# Fitting a nanobody to a helical face of a SiaC family protein

A surface that mixes greasy and charged side chains asks two things of a binder: to cover the nonpolar part, and to leave each nearby charge either a partner or access to water. The target here, a SiaC family regulatory phosphoprotein domain-containing protein from Bacteroidia, offered such a site, with isoleucine and phenylalanines set among lysines and acidic residues on a largely helical face.

Target sequence: MEALKILANESNPAVYFDCKHERFEIRGNSMPENARAFYEPIIAWLDNYADDPCPKTEMIFQMNLLNTSSTKLFIDIFKKINKIVDTGNSEVNVIWYYNYGDDDIWEVGVEFKDFCKSSFELIPIND

Starting nanobody (VHH): QVQLQESGGGLVQAGGSLRLSCAASGNTSSIHSMGWYRQAPGKEREFVAAIILRRFTDYADSVKGRFTISRDNAKNTVYLQMNSLKPEDTAVYYCASQSERYWGQGTQVTVSS

Co-folded model of the target and the binder:
């Protein structure tokens, strides 16, 4: 399966999904002008990945900004992560970074931990 | 650690309405997303509606426009208002957490023609 690579800008996060190197990351600011258009290929990639996943999937989120429309699309992303868990064919873990003192990103992480079927770690970043 | 209890099921004529309730007890502060599923005899359980992250609603296409999910935060209770009921809505309705960790016992809804 070919890797998914999207470069970050001021409005869109970086995305790096690469089964070969066991790296699955979304990082940066998320306030895309059209959230569905930005996230649709990412969600589709995960949907296809669930059909034949790598034995280990460690999904890393490091968001500086996550607006409401992006949070709604993250629900679809976590639905696909839950689908991967349901296959039983991959050991799935989520790592959710948040800047220390950023209650907004921390709270969204807590909410997705409740929603997610996999193991899920909330990790503060002091710098 | 969390218990879910449904109520409000029953027999209703087609075109009628019912309101289902799902009361959560126990460690309810950990519950941010809850939903309704249904299972008719001989069929697989199917998604009906959910309230996700305490604020986003999602509906199956078959119930969109007829069913409304809502939440009473003070009572730790999620409601499913079912309007314009059809015989194909006949099923046992279950509430559950979206991670499917916690399930209620189910409540029967029967819609007669």
């Amino acid at each position: 399966m070919e890797a998914l690579k999207i470069l970050a800008n001021e409005s869109n996060p970086a995305v790096y999904f690469d089964c070969k190197h066991e790296r699955f990351e979304i990082r940066g600011n998320s306030m895309p002008e059209n959230a569905r258009a930005f996230y649709e290929p990412i969600i589709a990639w995960l949907d296809n990945y669930a059909d034949d996943p790598c034995p280990k999937t460690e999904m890393i989120f490091q968001m500086n900004l996550l607006n409401t429309s992006s949070t709604k699309l993250f629900i679809d992303i976590f639905k696909k992560i839950n689908k991967i868990v349901d296959t039983g064919n991959s050991e799935v873990n989520v790592i959710w970074y948040y800047n220390y003192g950023d209650d907004d990103i921390w709270e969204v992480g807590v909410e997705f931990k409740d929603f997610c079927k996999s193991s899920f770690e909330l990790i503060p970043i002091n710098d | 650690q969390v218990q879910l209890q449904e109520s409000g099921g029953g027999l209703v004529q087609a075109g009628g309405s019912l309101r289902l309730s799902c009361a959560a007890s126990g460690n309810t502060s950990s519950i941010h997303s809850m939903g309704w599923y249904r299972q008719a005899p001989g069929k697989e359980r199917e998604f009906v509606a959910a309230i996700i992250l305490r604020r986003f609603t999602d509906y199956a296409d078959s119930v969109k426009g007829r069913f409304t999910i809502s939440r009473d935060n003070a009572k730790n209770t999620v409601y499913l208002q079912m309007n314009s009921l059809k015989p194909e809505d006949t099923a046992v309705y279950y509430c559950a957490s979206q991670s499917e960790r916690y399930w209620g016992q189910g409540t029967q809804v029967t819609v007669s023609s």

All structures and binding effects here were computed, so they are plausible estimates rather than measurements. Numbering is sequential along each chain and follows no antibody scheme.

In the starting model, the binder's CDR2 laid Ile52, Leu53 and Phe56 around target Ile75, while its Arg55 and Asp58 formed salt bridges with target Glu111 and Lys79, respectively. His32 in CDR1 lay against target Glu111 and Asp114. From CDR3, Gln98 met target Phe115 and Glu100 paired with target Lys117. A script chose the swaps and applied each set to the current lead, initially this design.

## Trial 1: I31L/S99R/R101F

In simulations of the complex, the I31L/S99R/R101F variant was predicted to bind less favorably than the current lead. Beforehand, Ile31 in CDR1 only grazed target Asp114, Ser99 in CDR3 brushed the target from Asp114 to Lys117, and binder Arg101 had no steady partner. The variant could not be placed confidently. An arginine near target Lys117 may have brought unwelcome bulk and charge, but that swap was not tested alone.

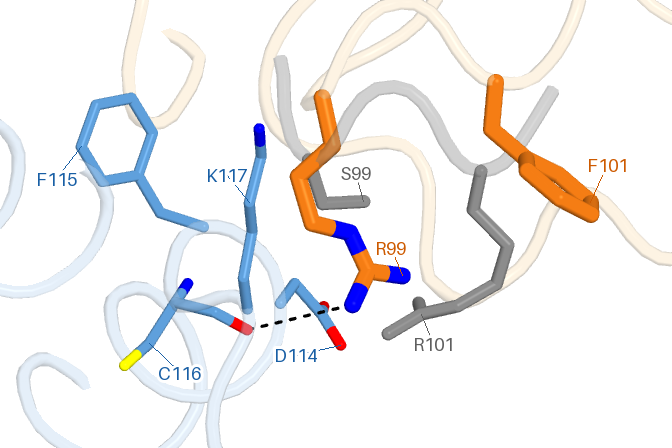
S99R and R101F beside target Asp114, Phe115, Cys116 and Lys117, with old side chains in gray, new ones in orange and target residues in blue. These views use one predicted model apiece and draw its polar contacts as dashes; the text goes by what most predictions agree on, which may be fewer bonds.

## Trial 2: S99G/E100D/R101I

The S99G/E100D/R101I variant was predicted to bind less strongly. In CDR3, Gly99 stayed at the fringe of the interface, and Ile101, like the arginine before it, found no lasting contact. Binder Glu100 had lain against target Lys117 and formed a salt bridge, whereas the shorter aspartate scarcely reached it. Either that loss or a change in the loop's flexibility could have contributed.

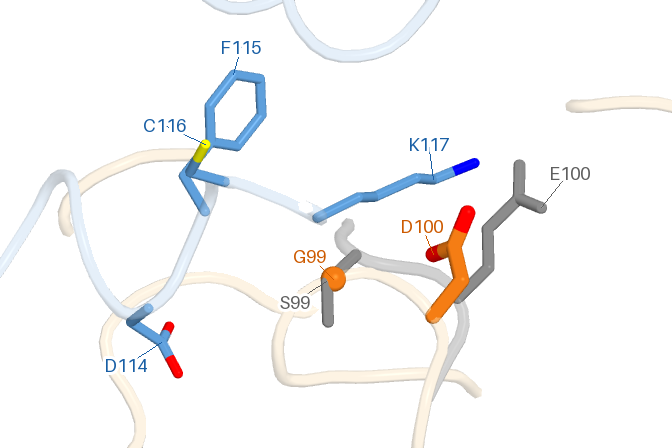
S99G and E100D with target Asp114, Phe115, Cys116 and Lys117.

## Trial 3: E100G

In the E100G variant, predicted recognition of the target was essentially intact, and the current lead stayed. Glycine gave up both the packing and the salt bridge with target Lys117. That pair therefore seemed to be worth little, as is common for charges that water can solvate, and its loss alone was unlikely to explain the previous trial.

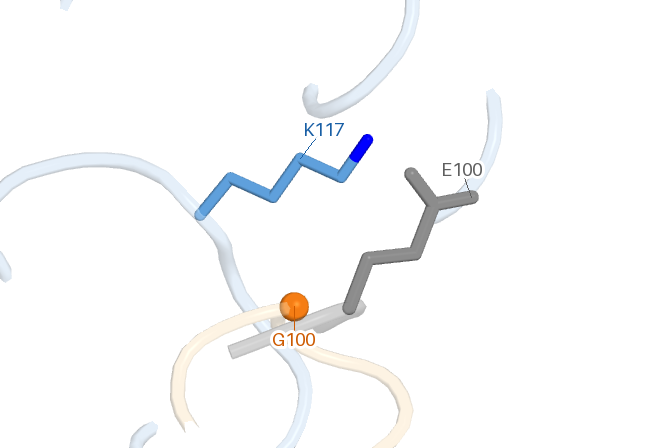
E100G with target Lys117.

## Trial 4: D58S

In the modelled complex, the D58S variant was computed to bind less favorably than the current lead. The swap removed the CDR2 carboxylate that had paired with target Lys79, and no reliable binding geometry emerged. A short, neutral serine cannot balance a lysine's charge, which suggested that this salt bridge mattered more than the one in CDR3.

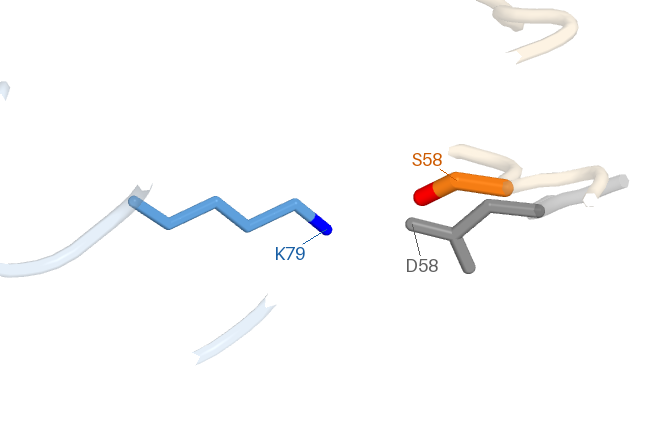
D58S with target Lys79.

## Trial 5: H32K

The H32K variant was expected to bind less strongly. His32 in CDR1 had rested against target Glu111 and Asp114, with a hydrogen bond from its backbone to the latter. Lysine might look like a natural partner for those acids, yet it left the nanobody's placement uncertain. I took this to mean that a ring's packing served better here than a flexible positive charge.

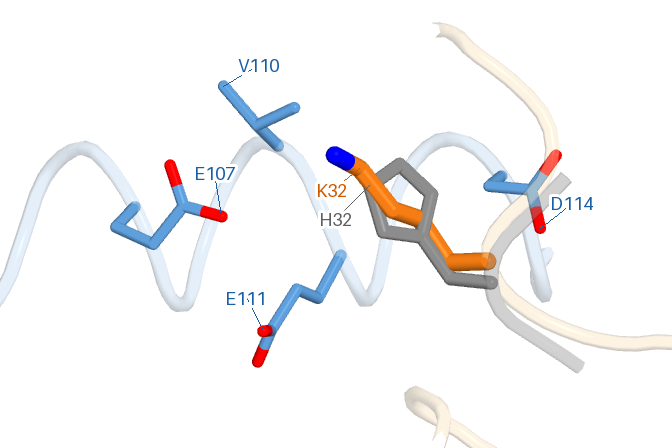
H32K with target Glu107, Val110, Glu111 and Asp114.

## Trial 6: I52A/L53F/S99D

In the I52A/L53F/S99D variant, computed recognition of the target was far poorer. In CDR2, Ile52 had covered target Ile75 and Phe115, and Leu53 had met target Ile75, Glu111 and Phe112. The new model was too uncertain to read contacts from. Alanine may have hollowed out the hydrophobic center, and Asp99 in CDR3 may have been repelled by target Asp114, but the swaps' effects could not be separated.

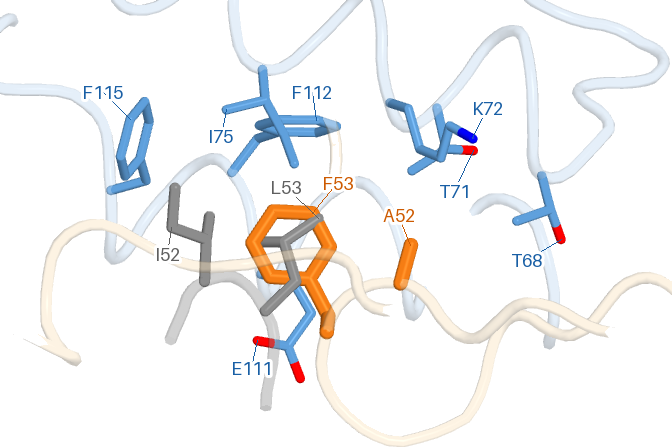
L53F and I52A with target residues including Thr71, Ile75, Glu111, Phe112 and Phe115.

## Trial 7: L53F

In simulations, the L53F variant was predicted to bind about as favorably as the current lead and was not kept. The ring retained leucine's partners and also reached target Thr71 and Phe115, while binder Ser99 gained a hydrogen bond to the backbone of target Asp114. The extra contacts brought no clear benefit. Still, phenylalanine fitted, which shifted suspicion for the previous result toward I52A, S99D or the combination.

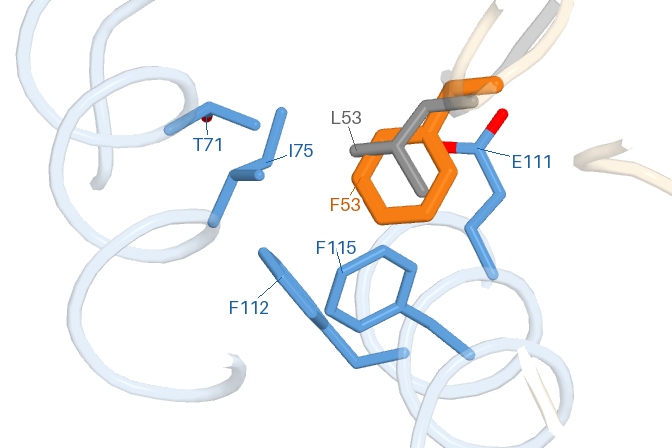
L53F with target Thr71, Ile75, Glu111, Phe112 and Phe115.

## Trial 8: L53P

The L53P variant was predicted to bind more weakly. Where leucine had nestled against target Ile75, Glu111 and Phe112, proline gave no trustworthy arrangement. It reaches less far than leucine or phenylalanine and constrains the backbone, so it may have both underfilled the site and distorted CDR2.

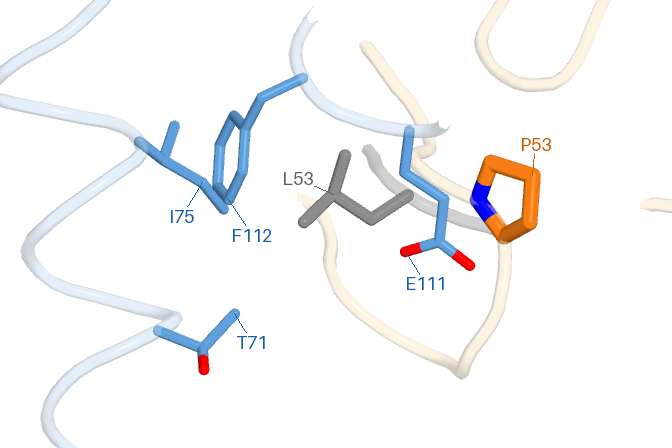
L53P with target Thr71, Ile75, Glu111 and Phe112.

## Trial 9: D58E

In the D58E variant, predicted recognition of the target was better, and it became the current lead. Glutamate preserved the salt bridge from CDR2 to target Lys79, although it also came near the like charge of target Asp76. Its extra methylene perhaps allowed a more comfortable approach to the lysine, outweighing that repulsion. Taken with the serine result, this suggested that both charge and reach counted.

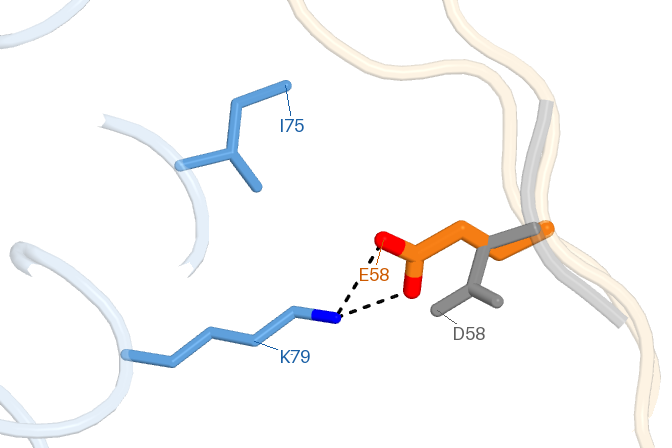
D58E with target Ile75 and Lys79.

## Trial 10: E58D/Q98I/E100G

In the simulated complex, the E58D/Q98I/E100G variant was predicted to bind less favorably than the current lead. Binder Asp58 still paired with target Lys79, and Ile98 in CDR3 sat on target Phe115 as glutamine had. Binder Gly100 lost what had become only a glancing contact with target Lys117, and binder Phe56 slipped off target Thr71. Undoing the previous gain was a plausible cause, leaving the effect of Q98I unresolved.

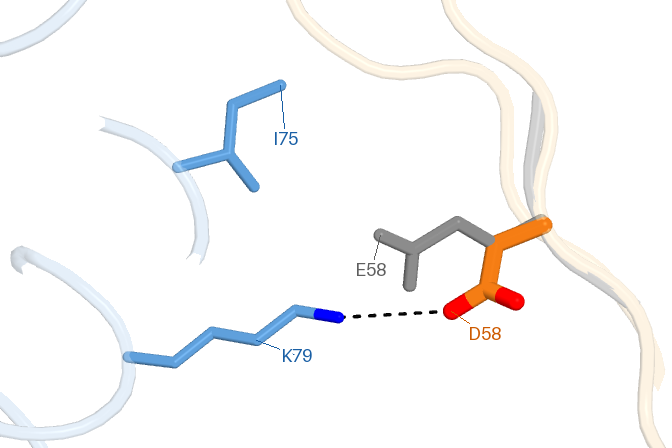
E58D with target Ile75 and Lys79.

## Trial 11: Q98M

The Q98M variant was computed to bind more strongly and became the current lead, carrying D58E with it. Both side chains lay against target Phe115, but methionine replaces a polar amide with a polarizable thioether, which probably suited the aromatic surface better. Binder Glu100 also settled back against target Lys117. Binder Phe56 again lost target Thr71, so that contact appeared dispensable.

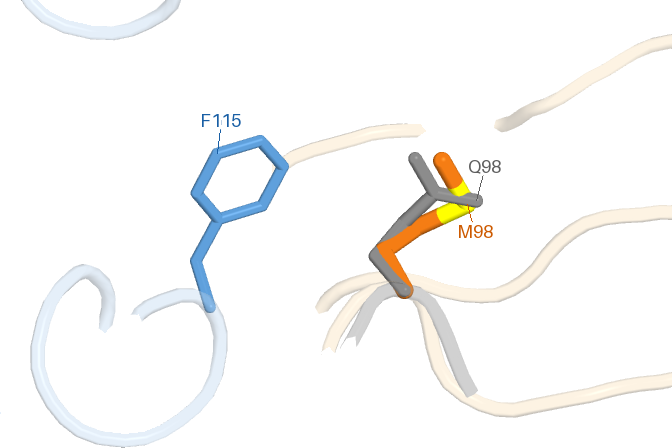
Q98M with target Phe115.

## Trial 12: I31L

In the I31L variant, modelled recognition of the target was about the same, and the swap was not adopted. Either isomer merely skimmed target Asp114 from CDR1, so moving the side chain's branch presumably changed little that the target could feel.

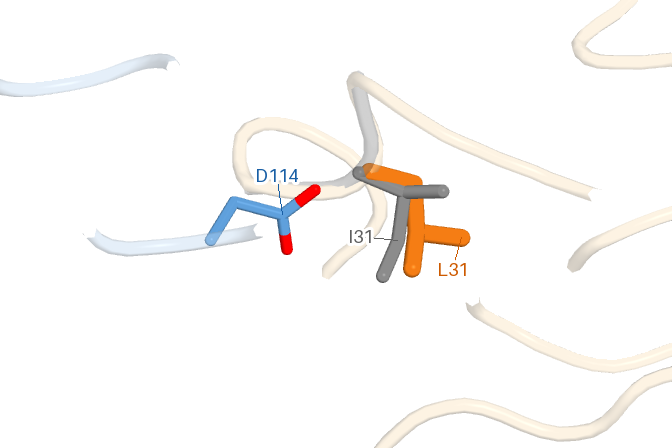
I31L with target Asp114.

## Trial 13: I31V/H32Y/L53F

In simulations, the I31V/H32Y/L53F variant was predicted to bind more favorably than the current lead and replaced it. Binder Val31 remained peripheral. Its neighbor Tyr32 kept the backbone hydrogen bond to target Asp114 and spread across target Val110, Glu111 and Asp114, whereas histidine in the preceding lead had packed only against Glu111. Binder Phe53 again added target Thr71 and Phe115 to leucine's contacts.

Tyrosine's broader ring was a tempting explanation, since L53F alone had been neutral in an earlier background. H32Y was never isolated, however, and the swaps may have worked together.

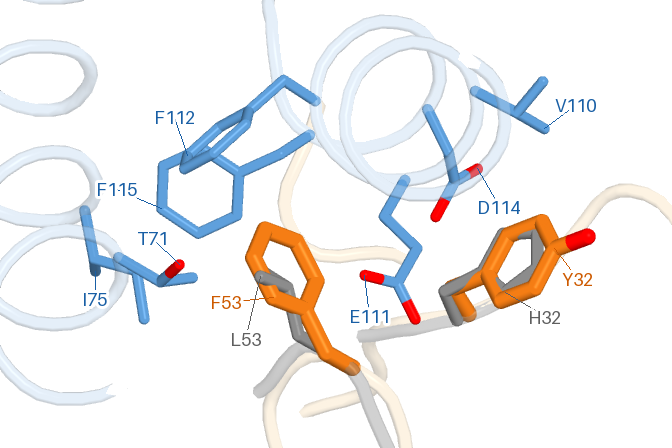
L53F and H32Y with target Thr71, Ile75, Val110, Glu111, Phe112, Asp114 and Phe115.

## Trial 14: Y32H/F53L/R55E

The Y32H/F53L/R55E variant was predicted to bind far less strongly. Binder His32 and Leu53 returned to their smaller footprints. In CDR2, Arg55 had paired with target Glu111, but Glu55 held no stable contact. New hydrogen bonds from binder Ser99 and Arg101 to the target backbone at Asp114 and Ser118 did not compensate. Because the reversions only restored residues of earlier leads, I suspected that reversing the charge near target Glu111 had deepened the loss.

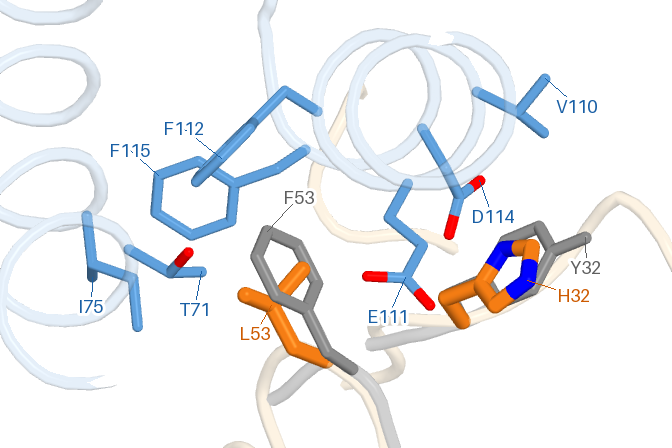
F53L and Y32H with target Thr71, Ile75, Val110, Glu111, Phe112, Asp114 and Phe115.

## Trial 15: V31L

In the V31L variant, computed recognition of the target was essentially unchanged, so valine stayed. Leucine made the same faint contact with target Asp114, again suggesting that this CDR1 position hardly distinguished among aliphatic side chains.

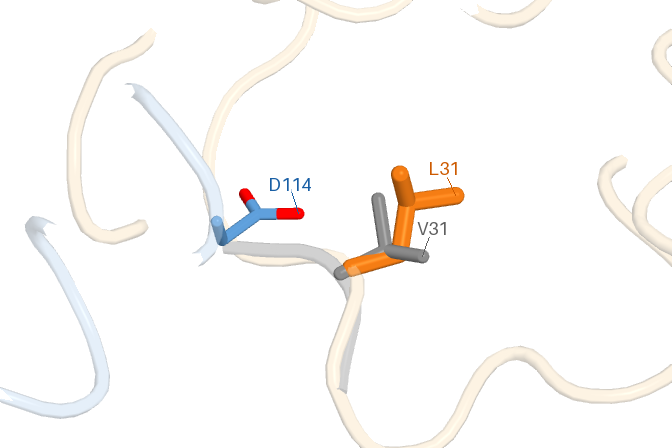
V31L with target Asp114.

## Trial 16: Y32S/S33N/F56L

In the modelled complex, the Y32S/S33N/F56L variant was predicted to bind far less favorably than the current lead. In CDR1, Ser32 traded tyrosine's packing for a hydrogen bond to target Glu111. Binder Asn33 added hydrogen bonds to target Asp114 and the backbone of Glu111, and leaned on target Phe115. Both positions kept their backbone hydrogen bonds to Asp114.

In CDR2, Phe56 had covered target Thr68, Lys72 and Ile75, but leucine only brushed Ile75. Binder Phe53 also lost target Thr71 and Phe115, and binder Arg55 lost its salt bridge. The added polar contacts apparently could not replace the aromatic packing, though no single swap could be blamed.

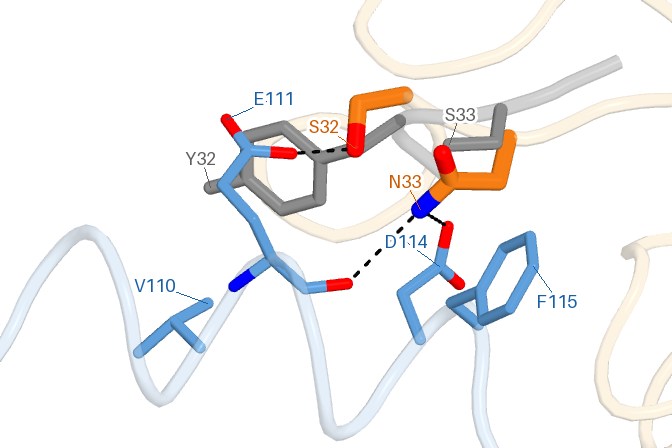
Y32S and S33N with target Val110, Glu111, Asp114 and Phe115.

## The final design: I31V/H32Y/L53F/D58E/Q98M

The best design overall came from trial 13. It was predicted to bind far better than the starting nanobody, with a confidently modelled interface.

Final sequence: QVQLQESGGGLVQAGGSLRLSCAASGNTSSVYSMGWYRQAPGKEREFVAAIIFRRFTEYADSVKGRFTISRDNAKNTVYLQMNSLKPEDTAVYYCASMSERYWGQGTQVTVSS

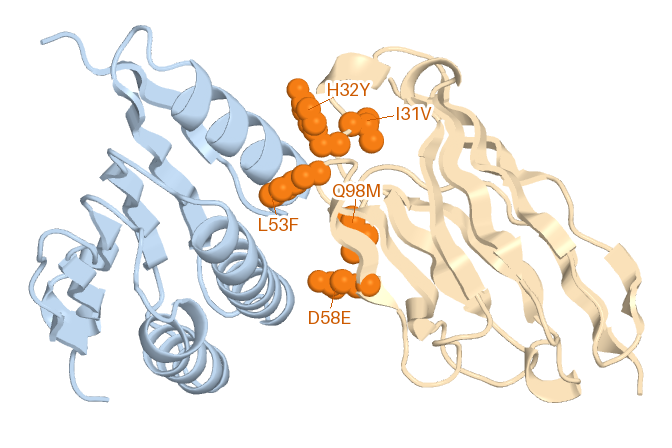
The whole final complex, with the target in pale blue, the binder in pale orange and side chains that differ from the start as orange spheres.

## What this target wants from a binder

The predictions favored generous nonpolar cover over the target's Ile75, Phe112 and Phe115 patch, supplied by binder Ile52, Phe53, Phe56 and Met98. Methionine helped as a single swap, whereas Phe53 alone only matched leucine. In CDR1, they favored a ring at position 32, tyrosine in the best design, with the backbone at positions 32 and 33 hydrogen-bonded to target Asp114.

Around that center, they favored complementary charges: binder Arg55 for target Glu111, and an acid at binder position 58, preferably glutamate, for target Lys79. Binder position 31 accepted each aliphatic residue tried, and the binder's Glu100 salt bridge was dispensable in the starting design.

The models argued against lysine at binder position 32, proline at 53 and serine at 58. Less certainly, because the swaps came in groups, they also disfavored shrinking positions 32, 52 or 56, placing an acid at 55, or putting a charge at 99. Extra hydrogen bonds did not rescue predicted binding when packing and charge pairing were lost together.